# Shaping a Minibinder Against a Caulobacter RelE/ParE Toxin

Our starting design was an 83-residue minibinder that laid its second helix along a type II toxin-antitoxin system RelE/ParE family toxin from Caulobacter, covering a helical surface and reaching a neighbouring strand.

Target sequence: MSGYRLTPRAQRDFDEIWVYSKAKWGARRALTYLREIRATIALAAANPDLSPFDEDLPSGYRRRSTGSHFIFYRRGEGFIEIVRVLHQTMDIDSHLR

Starting binder sequence: QNYEYSEELIELAQALVIVLEHLPPDSASDSVYEAGFLAGEIIDRARNGDYDIDEEEARKILEAAIKELGFSEEEAKAFAAEQ

Co-folded model of the target and the binder:
Amino acid sequence: MSGYRLTPRAQRDFDEIWVYSKAKWGARRALTYLREIRATIALAAANPDLSPFDEDLPSGYRRRSTGSHFIFYRRGEGFIEIVRVLHQTMDIDSHLR
Amino acid sequence: QNYEYSEELIELAQALVIVLEHLPPDSASDSVYEAGFLAGEIIDRARNGDYDIDEEEARKILEAAIKELGFSEEEAKAFAAEQ
């Protein structure tokens, strides 16, 4: 299946990206960027097993790149669960624990 | 406060998202793009069973954005359904 759900933490990640991106680029470009992230999430939901397995992550986690961010997700029953959306320069270990 | 968003609110949010996806760059005010963010949040949260957003306030914001873009609610929904 092609569904996805954001964890509460991933929703907060989205809110933070919105605030930062709006301040940096204005509302139009921020919205376009968030739309790109959502499109990448939808692609991951459609093909959940095509993303590389990441040895530095808890078992079952995968990631996808979008713009300047990584989308971290895991497979659920008929959907994927988006766990975090983190800027690519962040220390992944300190943010995923 | 609503424990579930009405189908009307979700439909309105979806319509605004689709209308904004088809606009030329720089064709709307910042407040319309901010309403677009709210619309995306409504859709995501409804998917997750999260109903924290005030539906009446959200409806007013989405309706104002659609009107600013020159659509009636019916026109926006019809446009979205054709995409």
């Amino acid at each position: 299946m092609s569904g996805y759900r954001l964890t509460p933490r991933a929703q907060r990640d989205f809110d933070e990206i919105w605030v930062y991106s709006k301040a940096k680029w204005g509302a139009r470009r921020a919205l376009t960027y968030l739309r790109e992230i959502r499109a990448t999430i939808a692609l991951a939901a459609a093909n959940p097993d095509l993303s590389p397995f990441d040895e530095d992550l808890p078992s079952g986690y995968r990631r996808r790149s979008t713009g300047s961010h990584f989308i971290f997700y895991r497979r659920g029953e008929g959907f994927i669960e988006i766990v975090r959306v983190l800027h690519q320069t962040m220390d992944i270990d300190s943010h995923l624990r | 406060q609503n424990y579930e968003y009405s189908e009307e609110l979700i439909e309105l949010a979806q319509a605004l998202v689709i209308v904004l996806e088809h606009l030329p760059p720089d064709s709307a005010s910042d407040s319309v793009y901010e309403a677009g963010f709210l619309a995306g949040e409504i859709i995501d949260r409804a998917r997750n069973g999260d109903y924290d957003i005030d539906e009446e306030e959200a409806r007013k914001i989405l309706e104002a954005a659609i009107k600013e873009l020159g659509f009636s609610e019916e026109e926006a929904k019809a446009f979205a359904a054709e995409q």

No measurements stand behind these structures or binding outcomes; they are all predictions.

Let's walk along that helix. Just before it, binder Asp26 formed a salt bridge with target Arg28. Binder Tyr33 and Phe37 then covered a largely hydrophobic patch, while Glu34, Asp44 and Arg45 paired with the target's Lys22, Arg38 and Asp15, respectively. At the far end, binder Arg47 and Asn48 met the strand. Every substitution was made in the binder, on the best design so far, and judged against it.

## 1. Glu34Tyr and Glu41Leu

Glu34Tyr with Glu41Leu was a large predicted loss for binding. Binder Glu34 had rested on target Trp18 and paired with Lys22, while Glu41 had sat near the target's similarly charged Asp15. The variant could not be placed reliably. Losing the salt bridge may have outweighed any relief from repulsion, but the two effects were not separated.

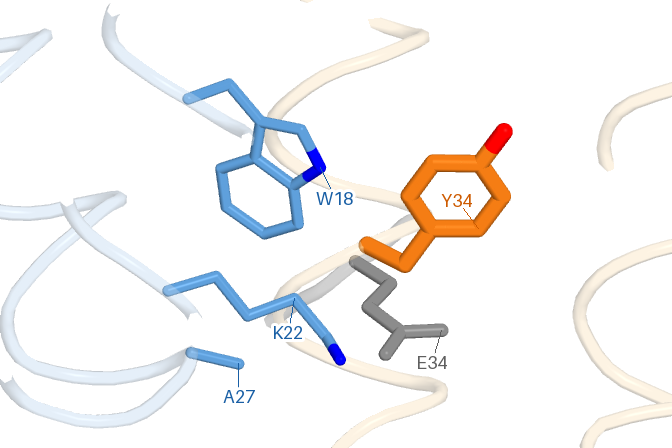
Glu34Tyr near target Trp18 and Lys22, with the old side chain gray, the new one orange and target residues blue. Throughout, dashed lines are the polar contacts of just the one model drawn; only those that persist from model to model count as bonds in the text.

## 2. Tyr33Glu

I'd call Tyr33Glu a heavy loser for predicted binding. The binder's tyrosine had lain across target Ala27, Arg28 and Leu31, and with glutamate no convincing arrangement emerged. A small, charged side chain was presumably a poor replacement for that broad ring, even with an arginine nearby.

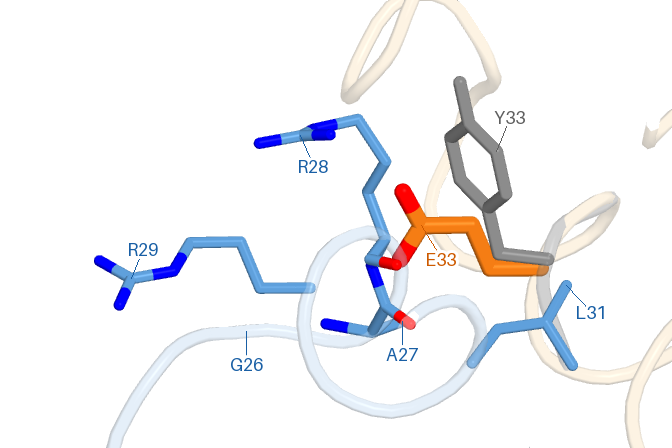
Tyr33Glu, overlaid on the earlier pose, beside target Ala27, Arg28 and Leu31.

## 3. Asp30Phe and Arg47Asn

If Asp30Phe and Arg47Asn were made, binding would be expected to suffer badly. Binder Asp30 had touched target Ala27, and binder Arg47 had leaned on and hydrogen-bonded to target Tyr4. The variant's position was uncertain. Crowding at one end of the helix or lost reach at the other could have been responsible.

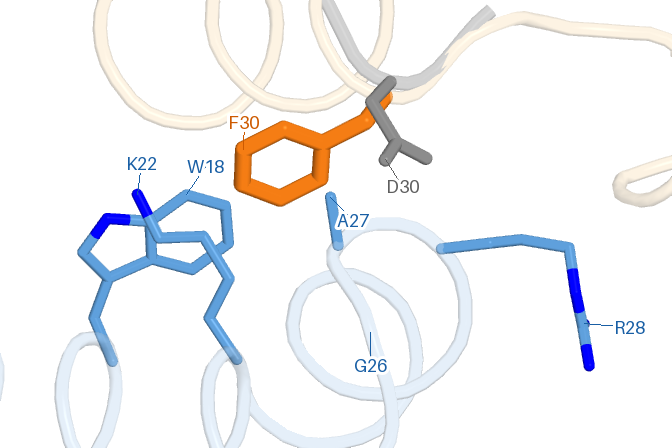
Asp30Phe, overlaid on the earlier pose, near target Ala27 and Arg28.

## 4. Glu34Met and Asn48Gln

Glu34Met with Asn48Gln was a major loss for modelled binding, leaving no dependable placement. Methionine could not reproduce the salt bridge to target Lys22. Binder Asn48 had nestled against target Arg5 and Leu6, hydrogen-bonding to the latter's backbone, and the longer glutamine may have fitted poorly there. Either could have mattered.

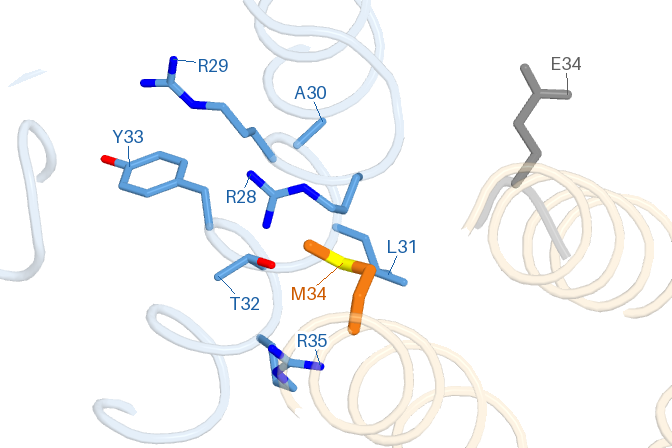
Glu34Met, overlaid on the earlier pose, with target Arg28, Leu31 and Arg35.

## 5. Phe37Val

I'd rate Phe37Val a big loser for computed binding. The binder's phenylalanine had pressed against target Trp18 and Leu34; afterwards, the complex was poorly defined. Valine is hydrophobic too, but probably lacked the reach, and its branched shape is less comfortable in a helix.

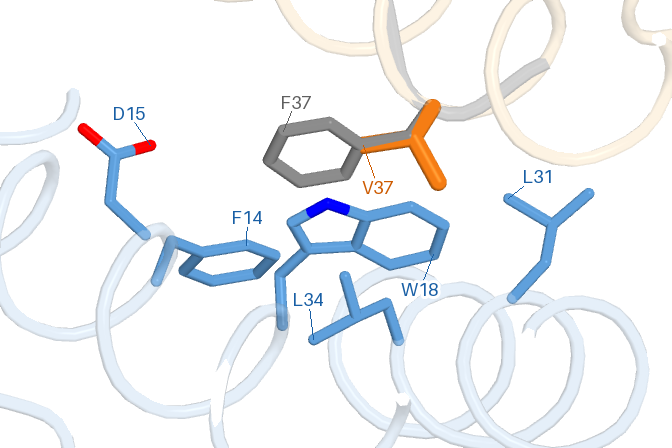
Phe37Val, overlaid on the earlier pose, facing target Phe14, Trp18 and Leu34.

## 6. Asp26Trp

With Asp26Trp, binding would be severely compromised, according to the prediction. This binder loop residue had paired with target Arg28, and the variant had no clear binding position. Trading a complementary charge for a bulky ring plausibly removed an anchor.

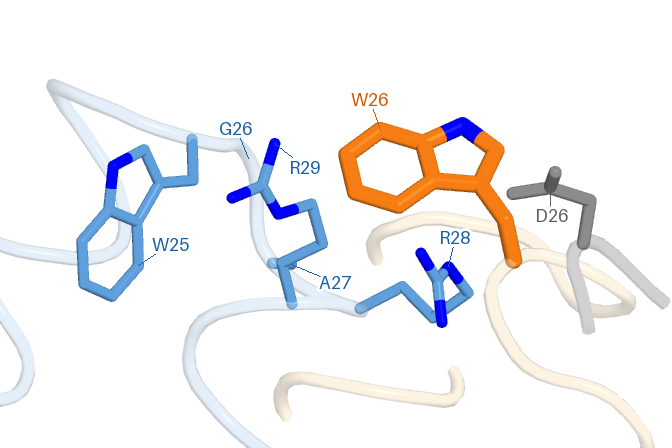
Asp26Trp, overlaid on the earlier pose, near target Arg28 and Arg29.

## 7. Pro25Glu and Tyr33Gln

Pro25Glu with Tyr33Gln was a steep predicted loss. Binder Pro25 had only grazed target Arg28, whereas Tyr33 had covered the target's Ala27, Arg28 and Leu31. With no trustworthy complex to inspect, I suspected the missing ring, although removing proline might also have loosened the loop.

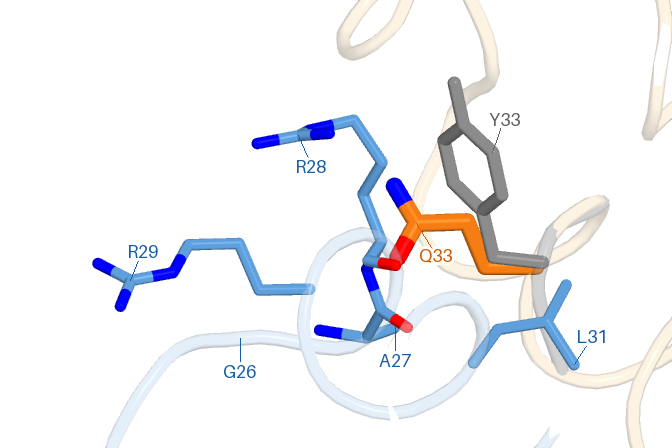
Tyr33Gln, overlaid on the earlier pose, beside target Ala27, Arg28 and Leu31.

## 8. Glu21Tyr

I'd call Glu21Tyr a loser for predicted binding. Glu21, on the binder's first helix, had rested against target Arg35. The tyrosine variant could not be positioned with confidence, and that old contact alone did not explain the decline.

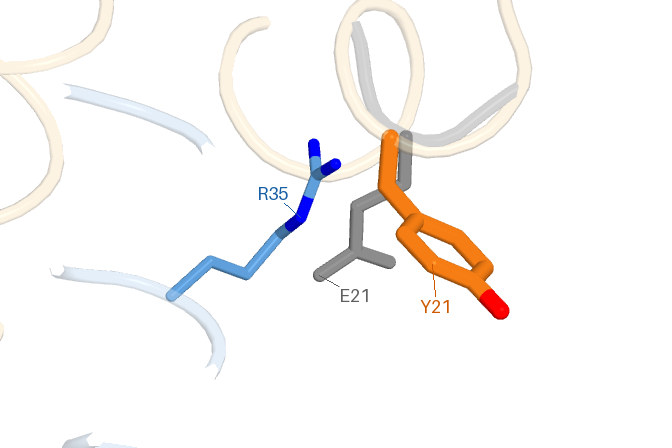
Glu21Tyr, overlaid on the earlier pose, next to target Arg35.

## 9. Tyr33Met and Arg47Glu

If Tyr33Met and Arg47Glu were made, binding would be expected to weaken. They replaced the binder's ring beside target Leu31 and its hydrogen-bonding partner for target Tyr4, leaving the placement unresolved. Flexible methionine may have been an imperfect stand-in for tyrosine, but the charge reversal could equally have contributed.

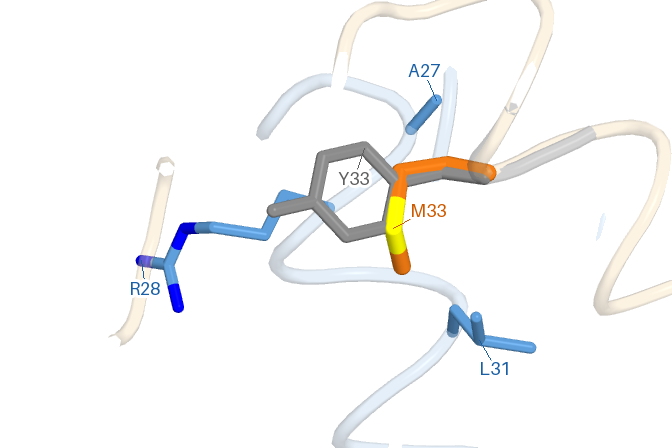
Tyr33Met, overlaid on the earlier pose, beside target Ala27, Arg28 and Leu31.

## 10. Glu21Ile

Glu21Ile was roughly binding-neutral in the prediction. Where glutamate had touched target Arg35, isoleucine met target Trp18, Leu31 and Leu34, with a backbone hydrogen bond to Arg38. The binder sat differently, so this looked like an alternative way to cover the hydrophobic patch, without a net advantage. The starting design remained the best so far.

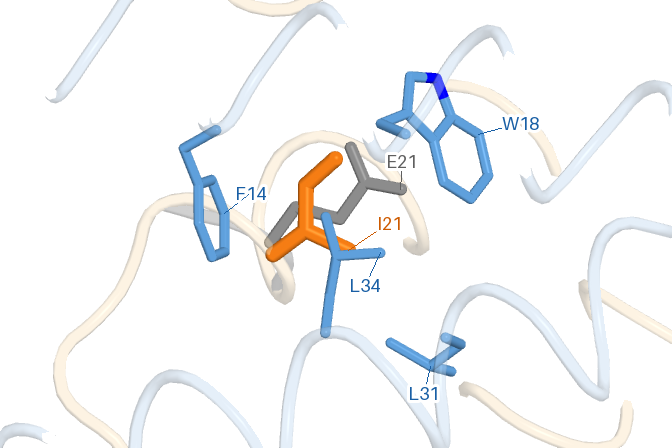
Glu21Ile, with the old binder overlaid on the new pose, among target Trp18, Leu31 and Leu34.

## 11. Glu41Gln

I'd call Glu41Gln a winner for predicted binding. Binder Glu41 had held a negative charge near target Asp15, and glutamine formed a hydrogen bond to it instead. Turning repulsion into attraction at nearly constant size was the likely benefit. Binder Phe37 also gained contact with target Asp15, while binder Asn48 stopped packing against target Leu6. This variant became the best design so far, carrying Gln41 forward.

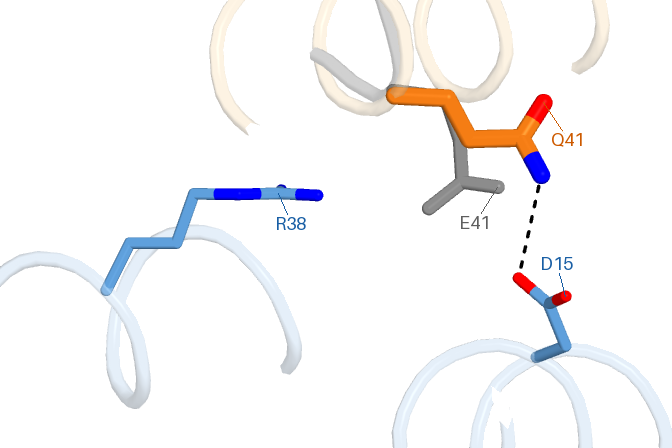
Glu41Gln with target Asp15 and Arg38.

## 12. Tyr33Trp

With Tyr33Trp, binding would be expected to decline. In the Gln41 design, the binder's tyrosine touched target Ala27 and Arg28. Tryptophan added target Leu31, and binder Asn48 regained its packing against target Leu6. However, binder Asp26 lost its salt bridge to target Arg28, and binder Asp44 its packing against target Arg38. The larger ring seemed to buy local contact at a cost elsewhere.

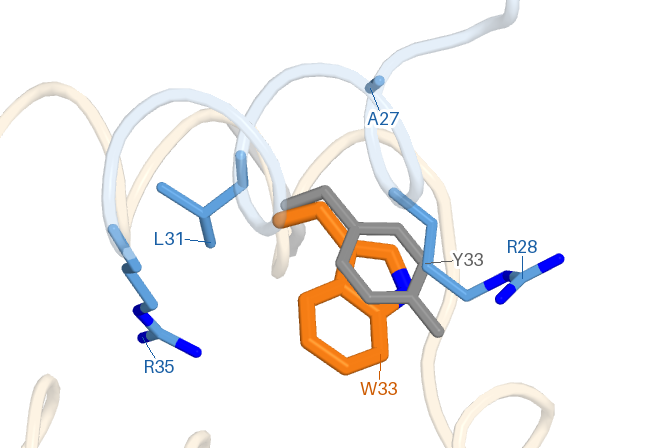
Tyr33Trp beside target Ala27, Arg28 and Leu31.

## 13. Tyr33Trp and Phe37Ile

Tyr33Trp with Phe37Ile was a large loss for computed binding, with no reliable arrangement. Binder Phe37 had contacted target Asp15, Trp18 and Leu34. Since tryptophan alone had cost less, the extra damage pointed to isoleucine, which, like valine, probably could not fill the ring's place.

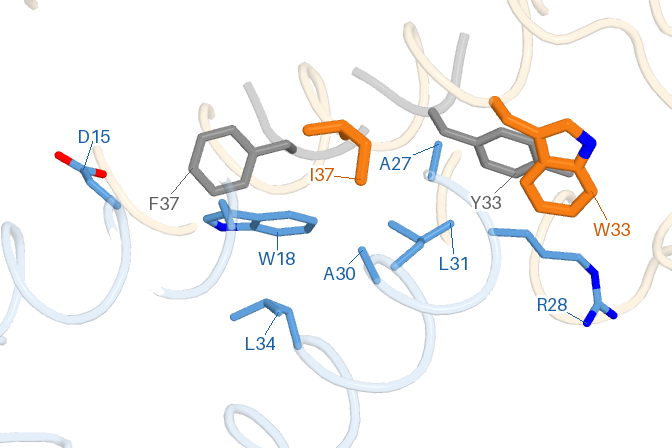
Phe37Ile and Tyr33Trp with target Trp18, Arg28, Leu31 and Leu34.

## 14. Glu34Lys and Asp50Glu

I'd judge Glu34Lys with Asp50Glu a heavy loser for modelled binding. Binder Glu34 had paired with target Lys22, whereas binder Asp50 had scarcely reached target Gln11. The new geometry was uncertain, but setting lysine against lysine seemed the likelier problem, though it was not tested alone.

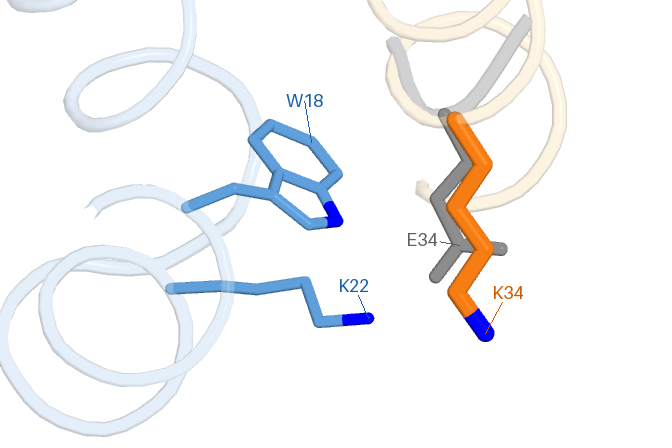
Glu34Lys, overlaid on the earlier pose, near target Trp18 and Lys22.

## 15. Leu20Phe and Tyr33Phe

If Leu20Phe and Tyr33Phe were made, binding would be expected to fall sharply. Binder Leu20 had just brushed target Leu31, and binder Tyr33 had rested on target Ala27 and Arg28. No credible complex emerged. Added bulk or the missing hydroxyl might have mattered; the contacts did not settle it.

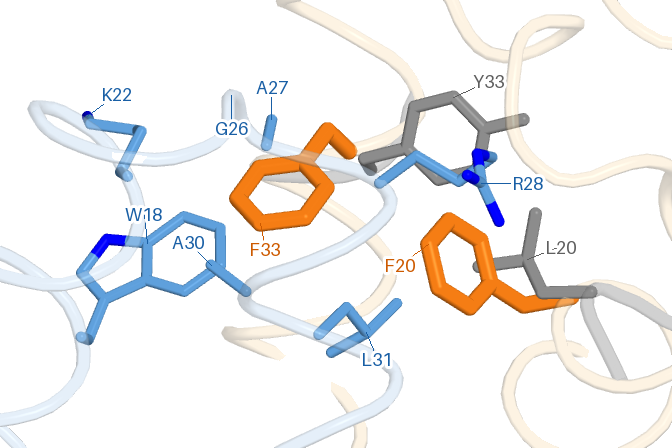
Tyr33Phe and Leu20Phe, overlaid on the earlier pose, near target Ala27, Arg28 and Leu31.

## 16. Gly36Ile and Asn48Ser

Gly36Ile with Asn48Ser was a predicted gain for binding. Binder Gly36 had hardly met target Leu31, and isoleucine now packed against it. Binder Ser48 kept the hydrogen bond to the backbone of target Leu6 but gave up contact with Arg5.

Nearby, binder Leu20 settled against target Leu31, and binder Leu23 and Pro24 made backbone hydrogen bonds to target Arg28. The binder's Asp26 salt bridge and Asp30 packing were lost. Filling a hydrophobic gap, and replacing a helix-loosening glycine, offered a plausible explanation, although neither substitution was isolated. Both were carried forward.

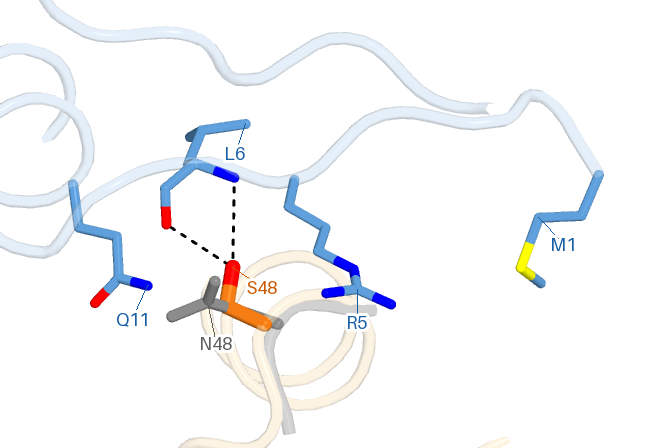
Asn48Ser beside target Arg5 and Leu6.

## 17. Ala13Ser and Tyr33Gln

I'd call Ala13Ser with Tyr33Gln a big loser for predicted binding. Binder Ala13 had made no consistent target contact, while Tyr33 had spanned the target's Ala27, Arg28 and Leu31. The variant's placement was doubtful. Suspicion again fell on the lost ring, though serine could have weakened the first helix.

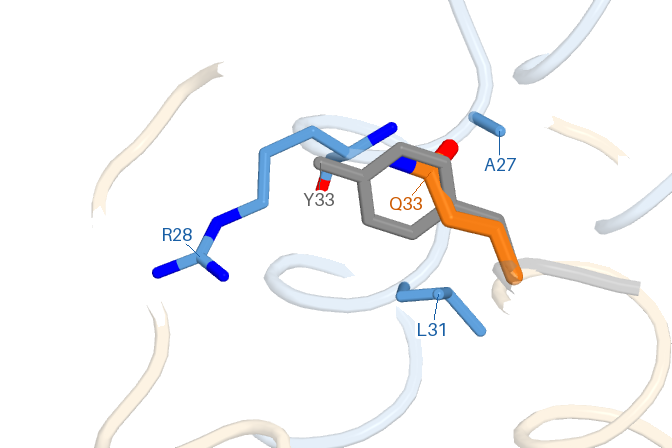
Tyr33Gln with target Ala27, Arg28 and Leu31.

## 18. Asp50Tyr

With Asp50Tyr, predicted binding would be essentially untouched. Binder Asp50 by now hydrogen-bonded to target Gln11, and tyrosine lay against target Pro8 instead. That was apparently an even trade at the interface's edge, and the substitution was not kept.

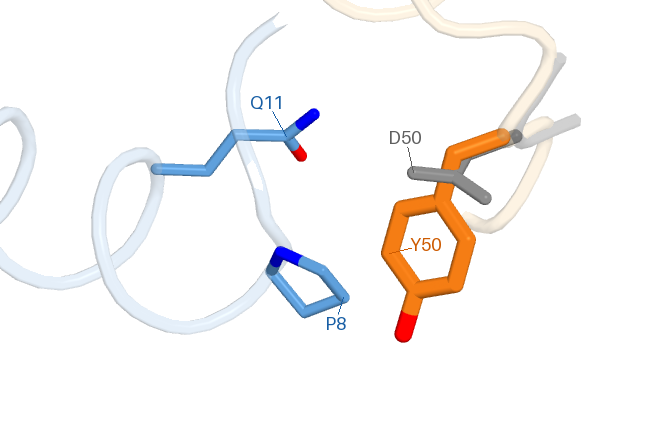
Asp50Tyr near target Pro8 and Gln11.

## 19. Gly40Asp and Asp44Tyr

Gly40Asp with Asp44Tyr was a gain for modelled binding. Binder Gly40 had only skimmed target Arg38, and aspartate formed a salt bridge with target Arg35. Binder Asp44 had touched target Leu6 and paired with Arg38. Tyrosine surrendered that charge pair but packed against target Tyr4, Leu6 and Arg38, and hydrogen-bonded to the Leu6 backbone.

Elsewhere, binder Asp26 recovered its salt bridge, and Asp30 and Glu34 gained packing against target Ala27 and Lys22, respectively. The binder lost its Leu20 packing, its Leu23 hydrogen bond and a salt bridge from Glu21 to target Arg35. The new charge pair, the broad ring or both may have tipped the balance. Both substitutions were kept.

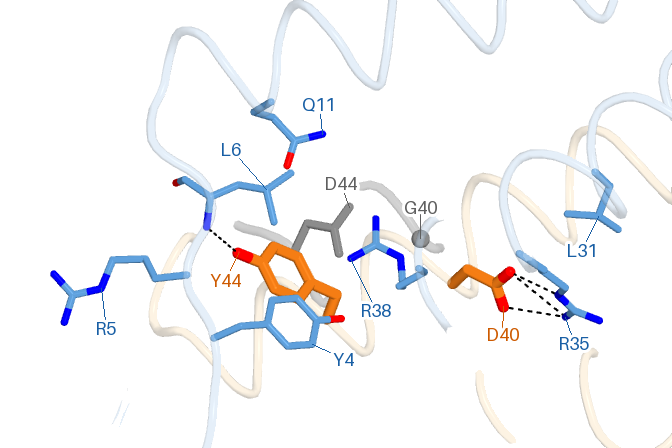
Asp44Tyr and Gly40Asp with target Tyr4, Leu6, Arg35 and Arg38.

## What this target wants from a binder

The overall best design combined Gly36Ile, Gly40Asp, Glu41Gln, Asp44Tyr and Asn48Ser. It was predicted to bind far better than the start, with a confidently modelled interface.

Final binder sequence: QNYEYSEELIELAQALVIVLEHLPPDSASDSVYEAIFLADQIIYRARSGDYDIDEEEARKILEAAIKELGFSEEEAKAFAAEQ

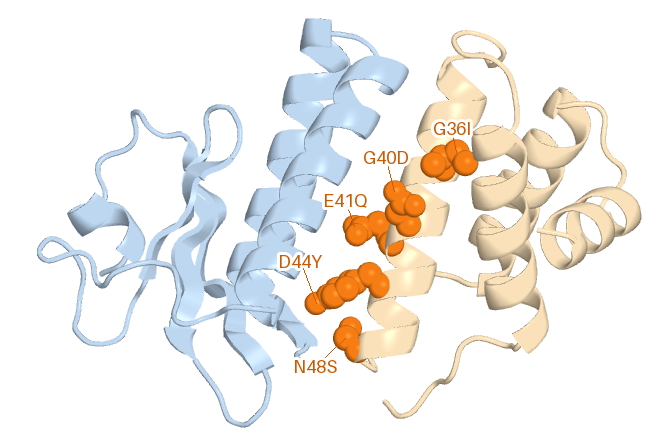
The whole final complex, with the target pale blue, the binder pale orange and side chains that differ from the start as orange spheres.

The predictions favored a binder helix with a hydrophobic centre: Tyr33 over target Ala27, Arg28 and Leu31, Ile36 against target Leu31, and Phe37 among target Phe14, Trp18, Leu31 and Leu34. Around it, they favored acidic binder residues at 26, 34 and 40, facing target Arg28, Lys22 and Arg35, respectively, and a neutral Gln41 hydrogen-bonding to target Asp15 and Arg38. At the strand, binder Tyr44 supplied both a ring and a hydrogen bond. The evidence for binder positions 34, 36, 40 and 44 came only from paired substitutions, as did that for Ser48, which was not among the final contacts.

They argued against putting an acid beside target Asp15, replacing binder Phe37 with a branched aliphatic residue, or trading binder Asp26 for a bulky ring. Every variant that altered binder Tyr33 or Glu34 also fared worse. Overall, the predictions favored keeping the existing aromatic anchors, filling the gaps beside them and matching the surrounding charges.